# Shaping a minibinder against YoeB

The starting design is a helical minibinder of 71 residues that rests one helix, a loop and the start of another helix against its target, the putative mRNA interferase YoeB.

Target sequence: MNFATRLDLNKRPKKKAKSKTRRESVFQTEFREDLKYWVETDRKAALRIFQLIEAIMRDPFQGIGKPEPLKFLGSGVWSRRITQEHRIVYVVGHERVDFVQARYHY

Starting binder: MKLEEAVEKVKKGEMLVKNLLREIPEYKDVYERVKDKPKLFSKVLSYMIILLQLKSPEEVLKQVEKIVESQ

In silico complex, binder last:
Amino acid sequence: MNFATRLDLNKRPKKKAKSKTRRESVFQTEFREDLKYWVETDRKAALRIFQLIEAIMRDPFQGIGKPEPLKFLGSGVWSRRITQEHRIVYVVGHERVDFVQARYHY
Amino acid sequence: MKLEEAVEKVKKGEMLVKNLLREIPEYKDVYERVKDKPKLFSKVLSYMIILLQLKSPEEVLKQVEKIVESQ
Repeated sequence: MNFATRLDLNKRPKKKAKSKTRRESVFQTEFREDLKYWVETDRKAALRIFQLIEAIMRDPFQGIGKPEPLKFLGSGVWSRRITQEHRIVYVVGHERVDFVQARYHY
Repeated sequence: MKLEEAVEKVKKGEMLVKNLLREIPEYKDVYERVKDKPKLFSKVLSYMIILLQLKSPEEVLKQVEKIVESQ
């Protein structure tokens, strides 16, 4: 349902905007398969991934897991450490965060 | 399955990128170079997941080949 009416309070002074971007979370197919793997094999890693998701959605650029930009792929692509050998990879857009990967594969 | 068909399935979430990499003949040499190198394998997967949304399948293959060769 859309709010069809935004009351035009054009005479209101503009507040100093606190820039706050609210994003949806999107879990790509590869990421969901990786998460299933961790749920089945290592519960602590699965729980850490959920902790990382929460931290990423709160602030995609700072927080736990040593956030690192993957600049070669362009702005908005980041990783955080699940363990030393495994990373969560995500893409930060204007309206959403896409979670793309949570495991090394062989 | 042809490369272009596999790429469309990946973009729709109907096929895993790791399966495209393992199964599609154009990626055979890439897969052979990365299968024993977990960090490189993961990096290539991340690149493919993102680049296939942005570039043609042929451009992505060339980019991935360059990444593997620079290792």

Binder Leu16, in the loop, lies against target Thr29, Glu30 and Glu33. In helix 2, the backbones of Val17 and Lys18 hydrogen-bond to target Glu30, and the lysine forms salt bridges with Glu30 and Asp34. Helix 4 sets Tyr47, Ile49 and Ile50 on a hydrophobic target patch comprising Phe72, Leu73, Val77, Val91 and Val100.

All structures and binding changes here come from a computer model's assessment of the interface, not from measurement. Each round mutates the baseline, the best design so far.

## V17F/Y47R/I67W

What does V17F/Y47R/I67W do to the starting design?

Computed binding stays about the same, so the baseline stands. Phe17 keeps the backbone hydrogen bond to target Glu30, though its neighbours lose some contact with that residue. Arg47 touches target Leu73 but gives up the tyrosine's contact with Phe72. Position 67, in helix 5, has no lasting contact either way.

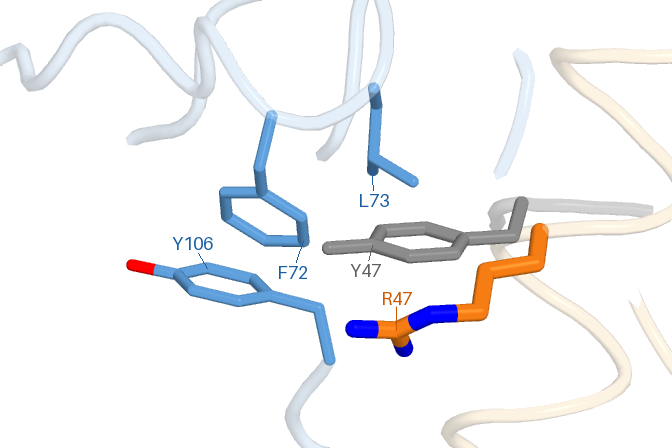
Y47R is shown with the old side chain gray, the new one orange, and target Phe72, Leu73 and Tyr106 blue. Here and below, any dashes link polar atoms that lie close in one sampled model; only those that persist from model to model count as bonds in the text.

## G13T

How does the loop mutation G13T fare?

It is predicted to bind worse and is dropped. Gly13 only grazes target Thr29, and the variant cannot be placed reliably on the target. The loop may need glycine's small size or backbone freedom.

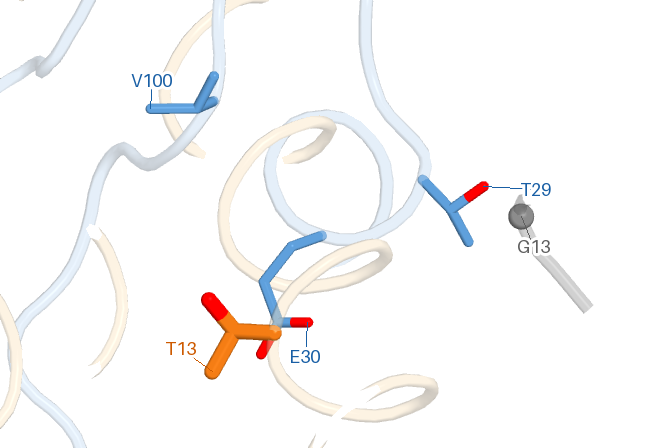
G13T is overlaid on the baseline's pose near target Thr29, Glu30 and Val100.

## L51Y

What comes of L51Y in helix 4?

The predicted gain is large, and this becomes the baseline. Leu51 has no regular partner on the target, whereas tyrosine rests against target Leu73 and hydrogen-bonds to its backbone. A longer, hydroxyl-tipped ring seems to suit this edge of the hydrophobic patch, even though binder Lys18 loses its salt bridge to Glu30.

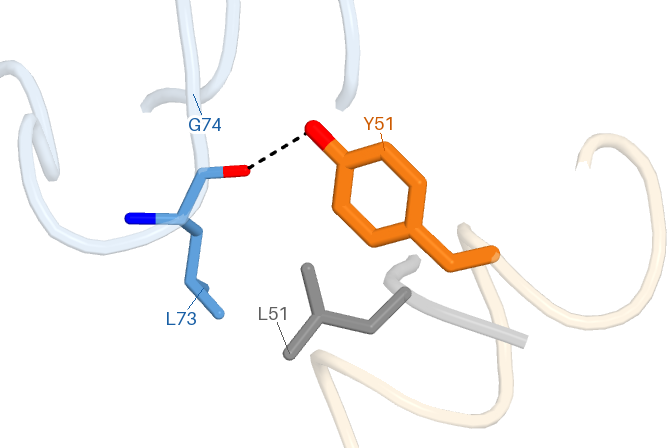
L51Y appears beside target Leu73 and Gly74.

## K43T

Does K43T, in the same helix, make a difference?

Computed binding goes up, and the mutation is kept. Both side chains touch target Phe72. Elsewhere, binder Lys18 gains contact with target His105, and Ser46 exchanges contact with Leu73 for a backbone hydrogen bond to Gln101. Removing a positive charge may help, since target Arg87 is nearby.

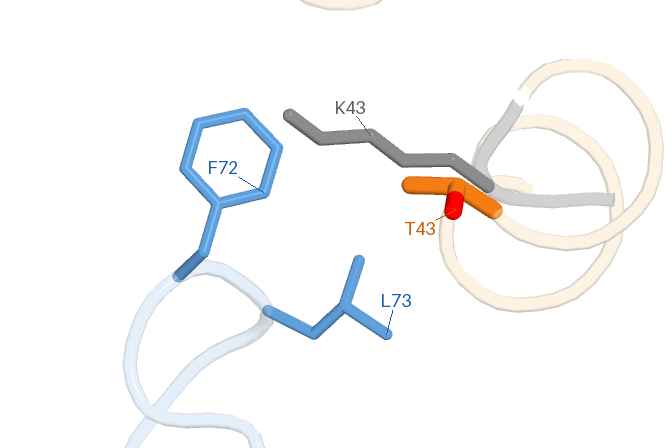
K43T is drawn with target Phe72 and Leu73.

## S46N

What happens with S46N, midway along helix 4?

The result is a predicted loss, so serine stays. Asparagine still hydrogen-bonds to target Gln101 and also touches Val89, but the backbone bond to Gln101 goes, and binder Ile49 leaves target Gln28 and Gln101. The larger side chain may nudge the helix out of place.

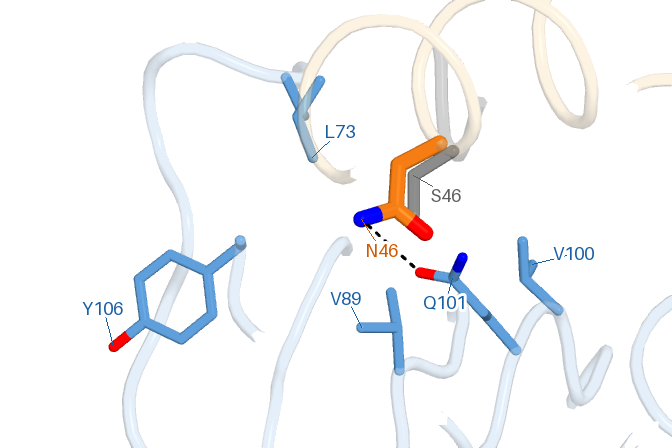
S46N sits among target Leu73, Val89, Val100, Gln101 and Tyr106.

## V17A/K18R/K62E

How does V17A/K18R/K62E compare with the baseline?

It is predicted to bind better, and all three mutations carry forward. Positions 17 and 18 keep their backbone bonds to target Glu30. Arg18 adds salt bridges to target Glu30 and Asp34, plus hydrogen bonds to His105 and the Glu30 backbone. Position 62, in helix 5, stays off the interface. Arginine's broad, charged tip plausibly suits this acidic patch, but its share is not isolated.

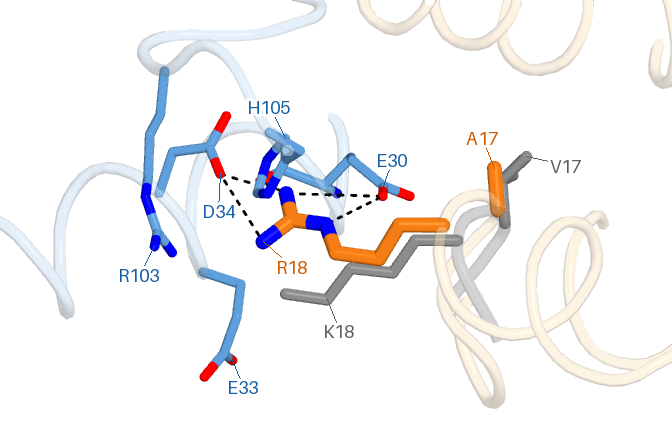
K18R and V17A are shown with target Glu30, Glu33, Asp34, Arg103 and His105.

## V34A

What is the effect of V34A in helix 3?

Predicted affinity is essentially unchanged, and the baseline keeps valine. Neither side chain makes sustained contact with the target, which fits the outcome.

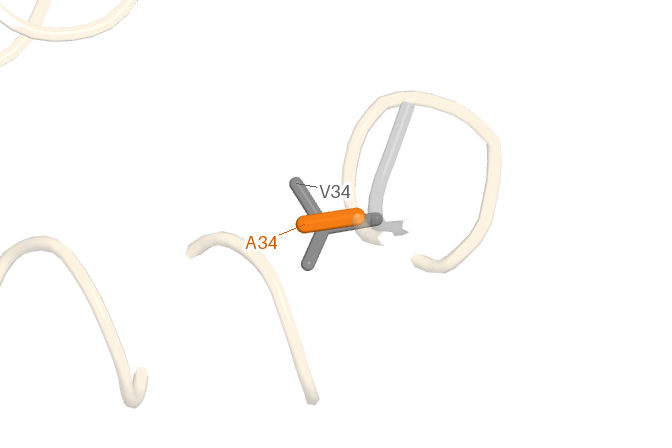
V34A is shown with no target residue near enough to draw.

## F41Y

What follows when F41Y adds a hydroxyl in helix 4?

It is predicted to diminish binding and is set aside. Phenylalanine touches target His105 and Tyr106, while tyrosine keeps only His105. Binder Leu45 and Ile49 also lose target Gln101, suggesting that making room for the hydroxyl shifts the helix.

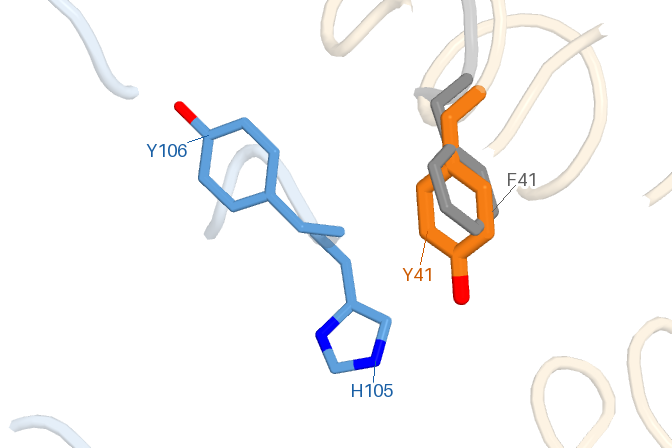
F41Y lies next to target His105 and Tyr106.

## R22E

How does the charge reversal R22E in helix 2 turn out?

Computed binding goes down, so arginine remains. Arg22 hydrogen-bonds to the backbone of target Tyr106, whereas glutamate finds no stable partner, and binder Arg18 and Phe41 lose contacts too. Tyr106 ends the target chain, so its terminal carboxylate may repel an acidic side chain.

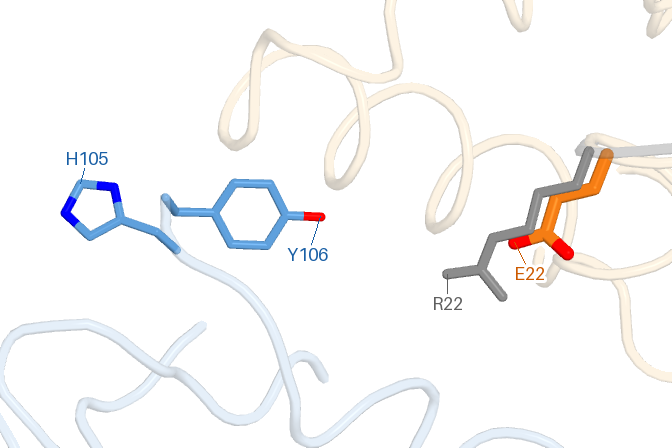
R22E is pictured with target His105 and Tyr106.

## G13Q

What does G13Q do in the loop?

It brings a large predicted loss and is discarded. Where glycine just brushes target Thr29, the glutamine variant has no dependable placement, so contacts cannot explain the result. Both branched threonine and flexible glutamine fare poorly, which suggests a need for glycine itself.

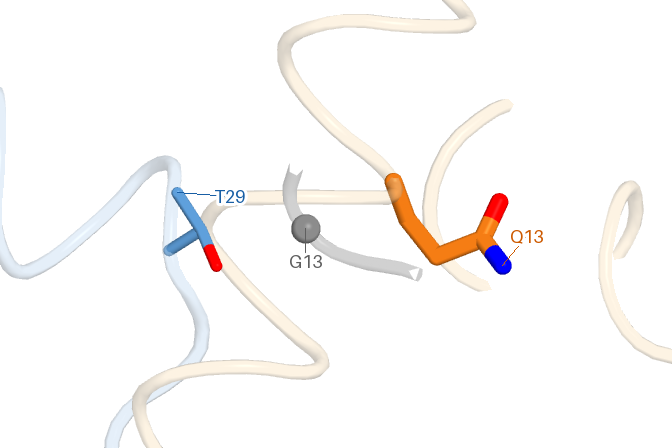
G13Q is superimposed on the baseline's pose beside target Thr29.

## K28R/T43D/Q53K

Where does K28R/T43D/Q53K leave the design?

Predicted affinity is higher, making this the new baseline. Asp43 keeps the contact with target Phe72 and adds a salt bridge to Arg87, which now also hydrogen-bonds to binder Ser42. Lys53, in helix 4, gains a hydrogen bond to target Gln28, while position 28 in binder helix 3 remains unengaged. The new polar pairings probably help, though no single mutation can be credited.

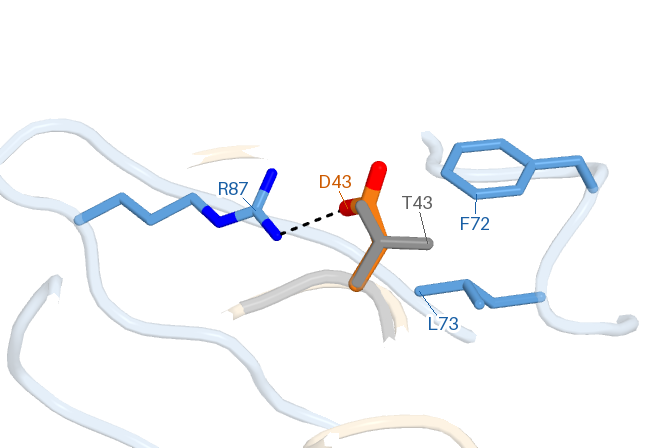
T43D is displayed with target Phe72, Leu73 and Arg87.

## K39I/S42H/L45S

How does the design respond to K39I/S42H/L45S in helix 4?

It is predicted to bind worse, and the baseline holds. Ile39 keeps touching target Tyr104 and removes a positive charge near Arg87. His42 gains packing against target Val89 and Gln101 but loses serine's bond to Arg87, and Ser45 replaces packing with a hydrogen bond to Gln101. Binder Arg18 also trades its bonds to Glu30 for others, which may be the greater cost.

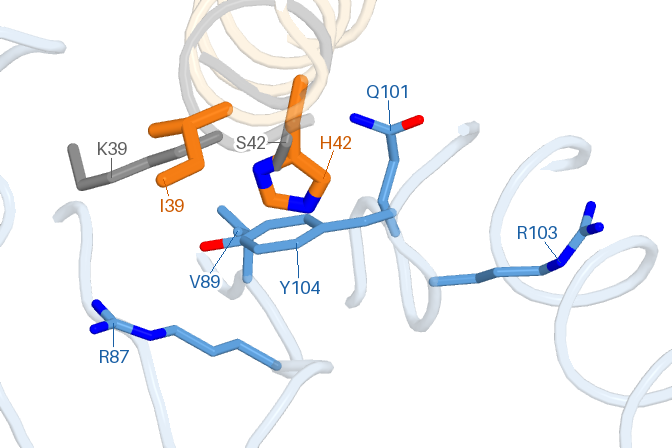
S42H and K39I appear with target Arg87, Val89, Gln101, Arg103 and Tyr104.

## G13N/R18Y/D43M

What results from G13N/R18Y/D43M?

Computed binding goes down sharply, and none of the mutations is kept. Asn13 gains a hydrogen bond to target Thr29. However, Tyr18 retains only the backbone bond to Glu30, and Met43 touches Phe72 without pairing with Arg87. Losing salt bridges at both sites is a likely cause, and replacing glycine may contribute.

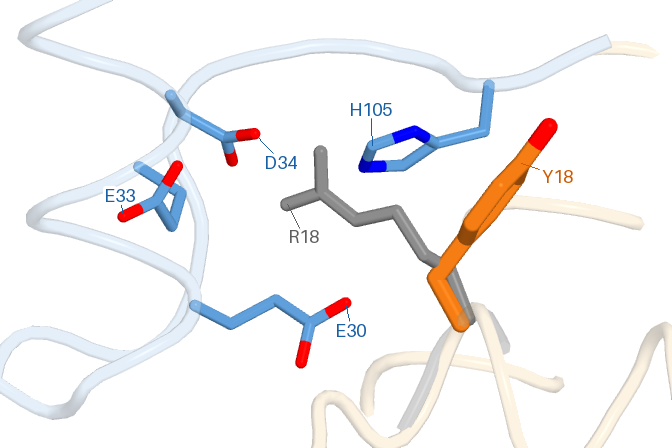
R18Y is seen with target Glu30, Glu33, Asp34 and His105.

## R18K/N19T/D43E

And what about R18K/N19T/D43E, which preserves every charge?

Predicted affinity is much lower, so the baseline is unchanged. Lys18 lacks arginine's salt bridges to target Glu30 and Asp34, and Glu43 lacks aspartate's to Arg87. Position 19, in helix 2, has no persistent contact before or after. Side-chain geometry seems to matter as well as charge, though the three effects cannot be separated.

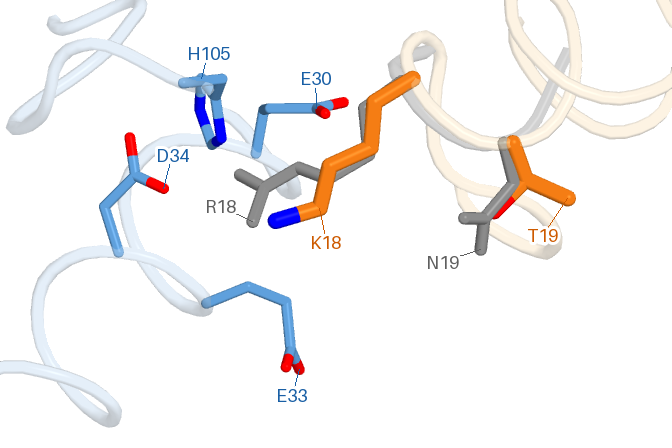
R18K and N19T are drawn near target Glu30, Glu33, Asp34 and His105.

## A17P

What does A17P do at the start of helix 2?

It is predicted to diminish binding greatly, and alanine stays. Proline touches target Glu30 but loses the backbone hydrogen bond to it. Valine, phenylalanine and alanine all make that bond, so proline's lack of a backbone NH is the probable reason.

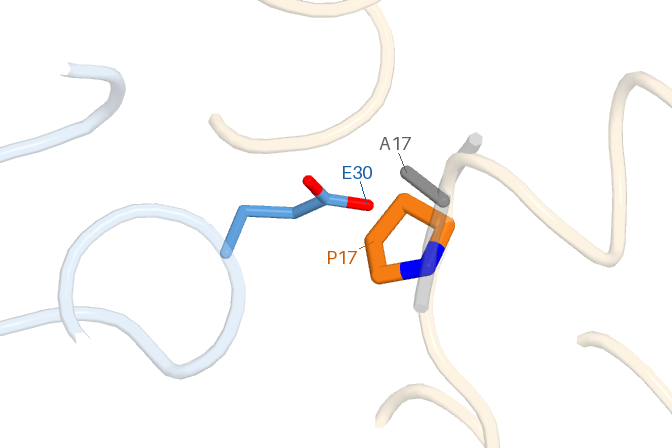
A17P is shown beside target Glu30.

## R18H/P38K/I50V

How does R18H/P38K/I50V perform?

It is predicted to bind far worse and is not adopted. In the baseline, Arg18 engages the acidic patch, while in helix 4 Pro38 meets target Tyr104 and Tyr106 and Ile50 meets Val77 and Val91. The variant's position on the target is too uncertain to show which replacement matters most.

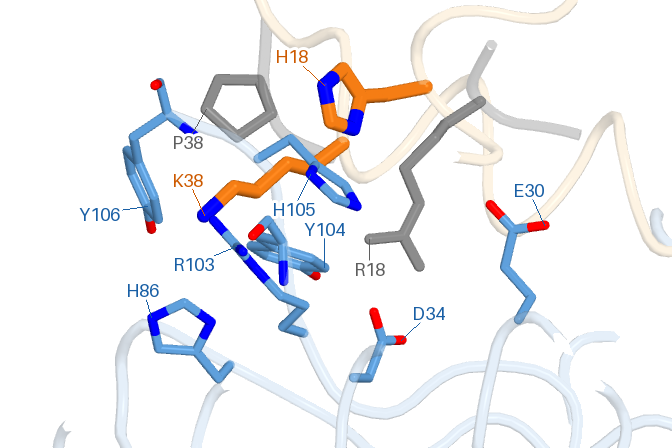
R18H and P38K are overlaid on the baseline's pose, with target residues including Glu30, Asp34, Tyr104 and Tyr106.

## L16N

What changes with L16N in the loop?

The predicted loss is large, so leucine is retained. Asparagine hydrogen-bonds to target Glu33 but gives up leucine's packing against Thr29 and Glu30. Binder Ala17 and Arg18 also lose their backbone bonds to Glu30, suggesting that leucine's nonpolar bulk seats the start of helix 2.

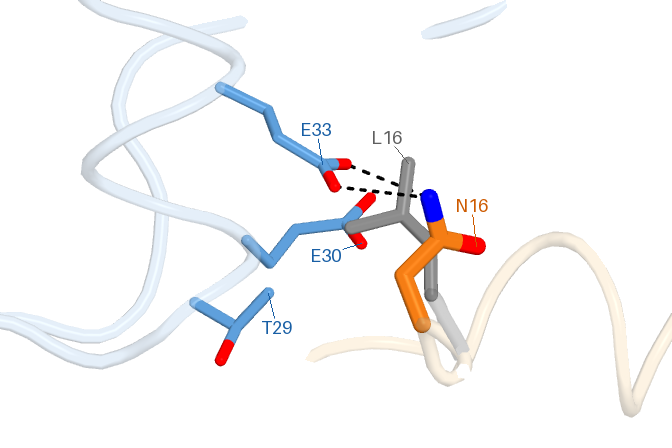
L16N is pictured among target Thr29, Glu30 and Glu33.

## What YoeB wants from a binder

The best design overall carries V17A/K18R/K28R/K43D/L51Y/Q53K/K62E and is predicted to bind far better than the starting one, with a confidently modelled interface.

Its sequence: MKLEEAVEKVKKGEMLARNLLREIPEYRDVYERVKDKPKLFSDVLSYMIIYLKLKSPEEVLEQVEKIVESQ

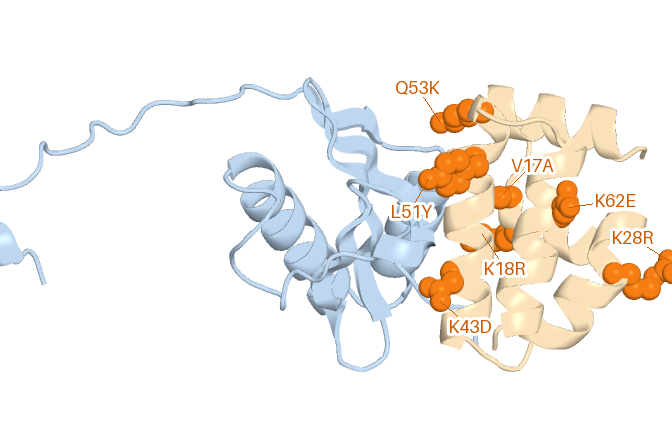
The whole final complex shows the target in pale blue and the binder in pale orange, with side chains that differ from the start as orange spheres.

At the target's acidic helix, the predictions favor binder Leu16 for packing, free backbone NH groups at positions 17 and 18 for target Glu30, and arginine at 18 to bridge Glu30 and Asp34. They also favor glycine at binder position 13 and arginine over glutamate at 22.

Along binder helix 4, they favor hydrophobic Ile49 and Ile50 against the target's valines, and above all Tyr51 reaching the backbone of target Leu73. Small, polar Ser42 and Ser46 suit target Gln101, while Pro38 and Phe41 cover the target's aromatic tail. Binder Asp43 pairs with target Arg87 and Lys53 with Gln28, although these choices, like Arg18, are tested only in combinations.

The predictions argue against replacing binder Gly13, and against asparagine at 16 or 46, proline at 17, tyrosine at 41 and lysine at 43. They also disfavor combinations that break the salt bridges at binder positions 18 and 43, even when the charges are preserved.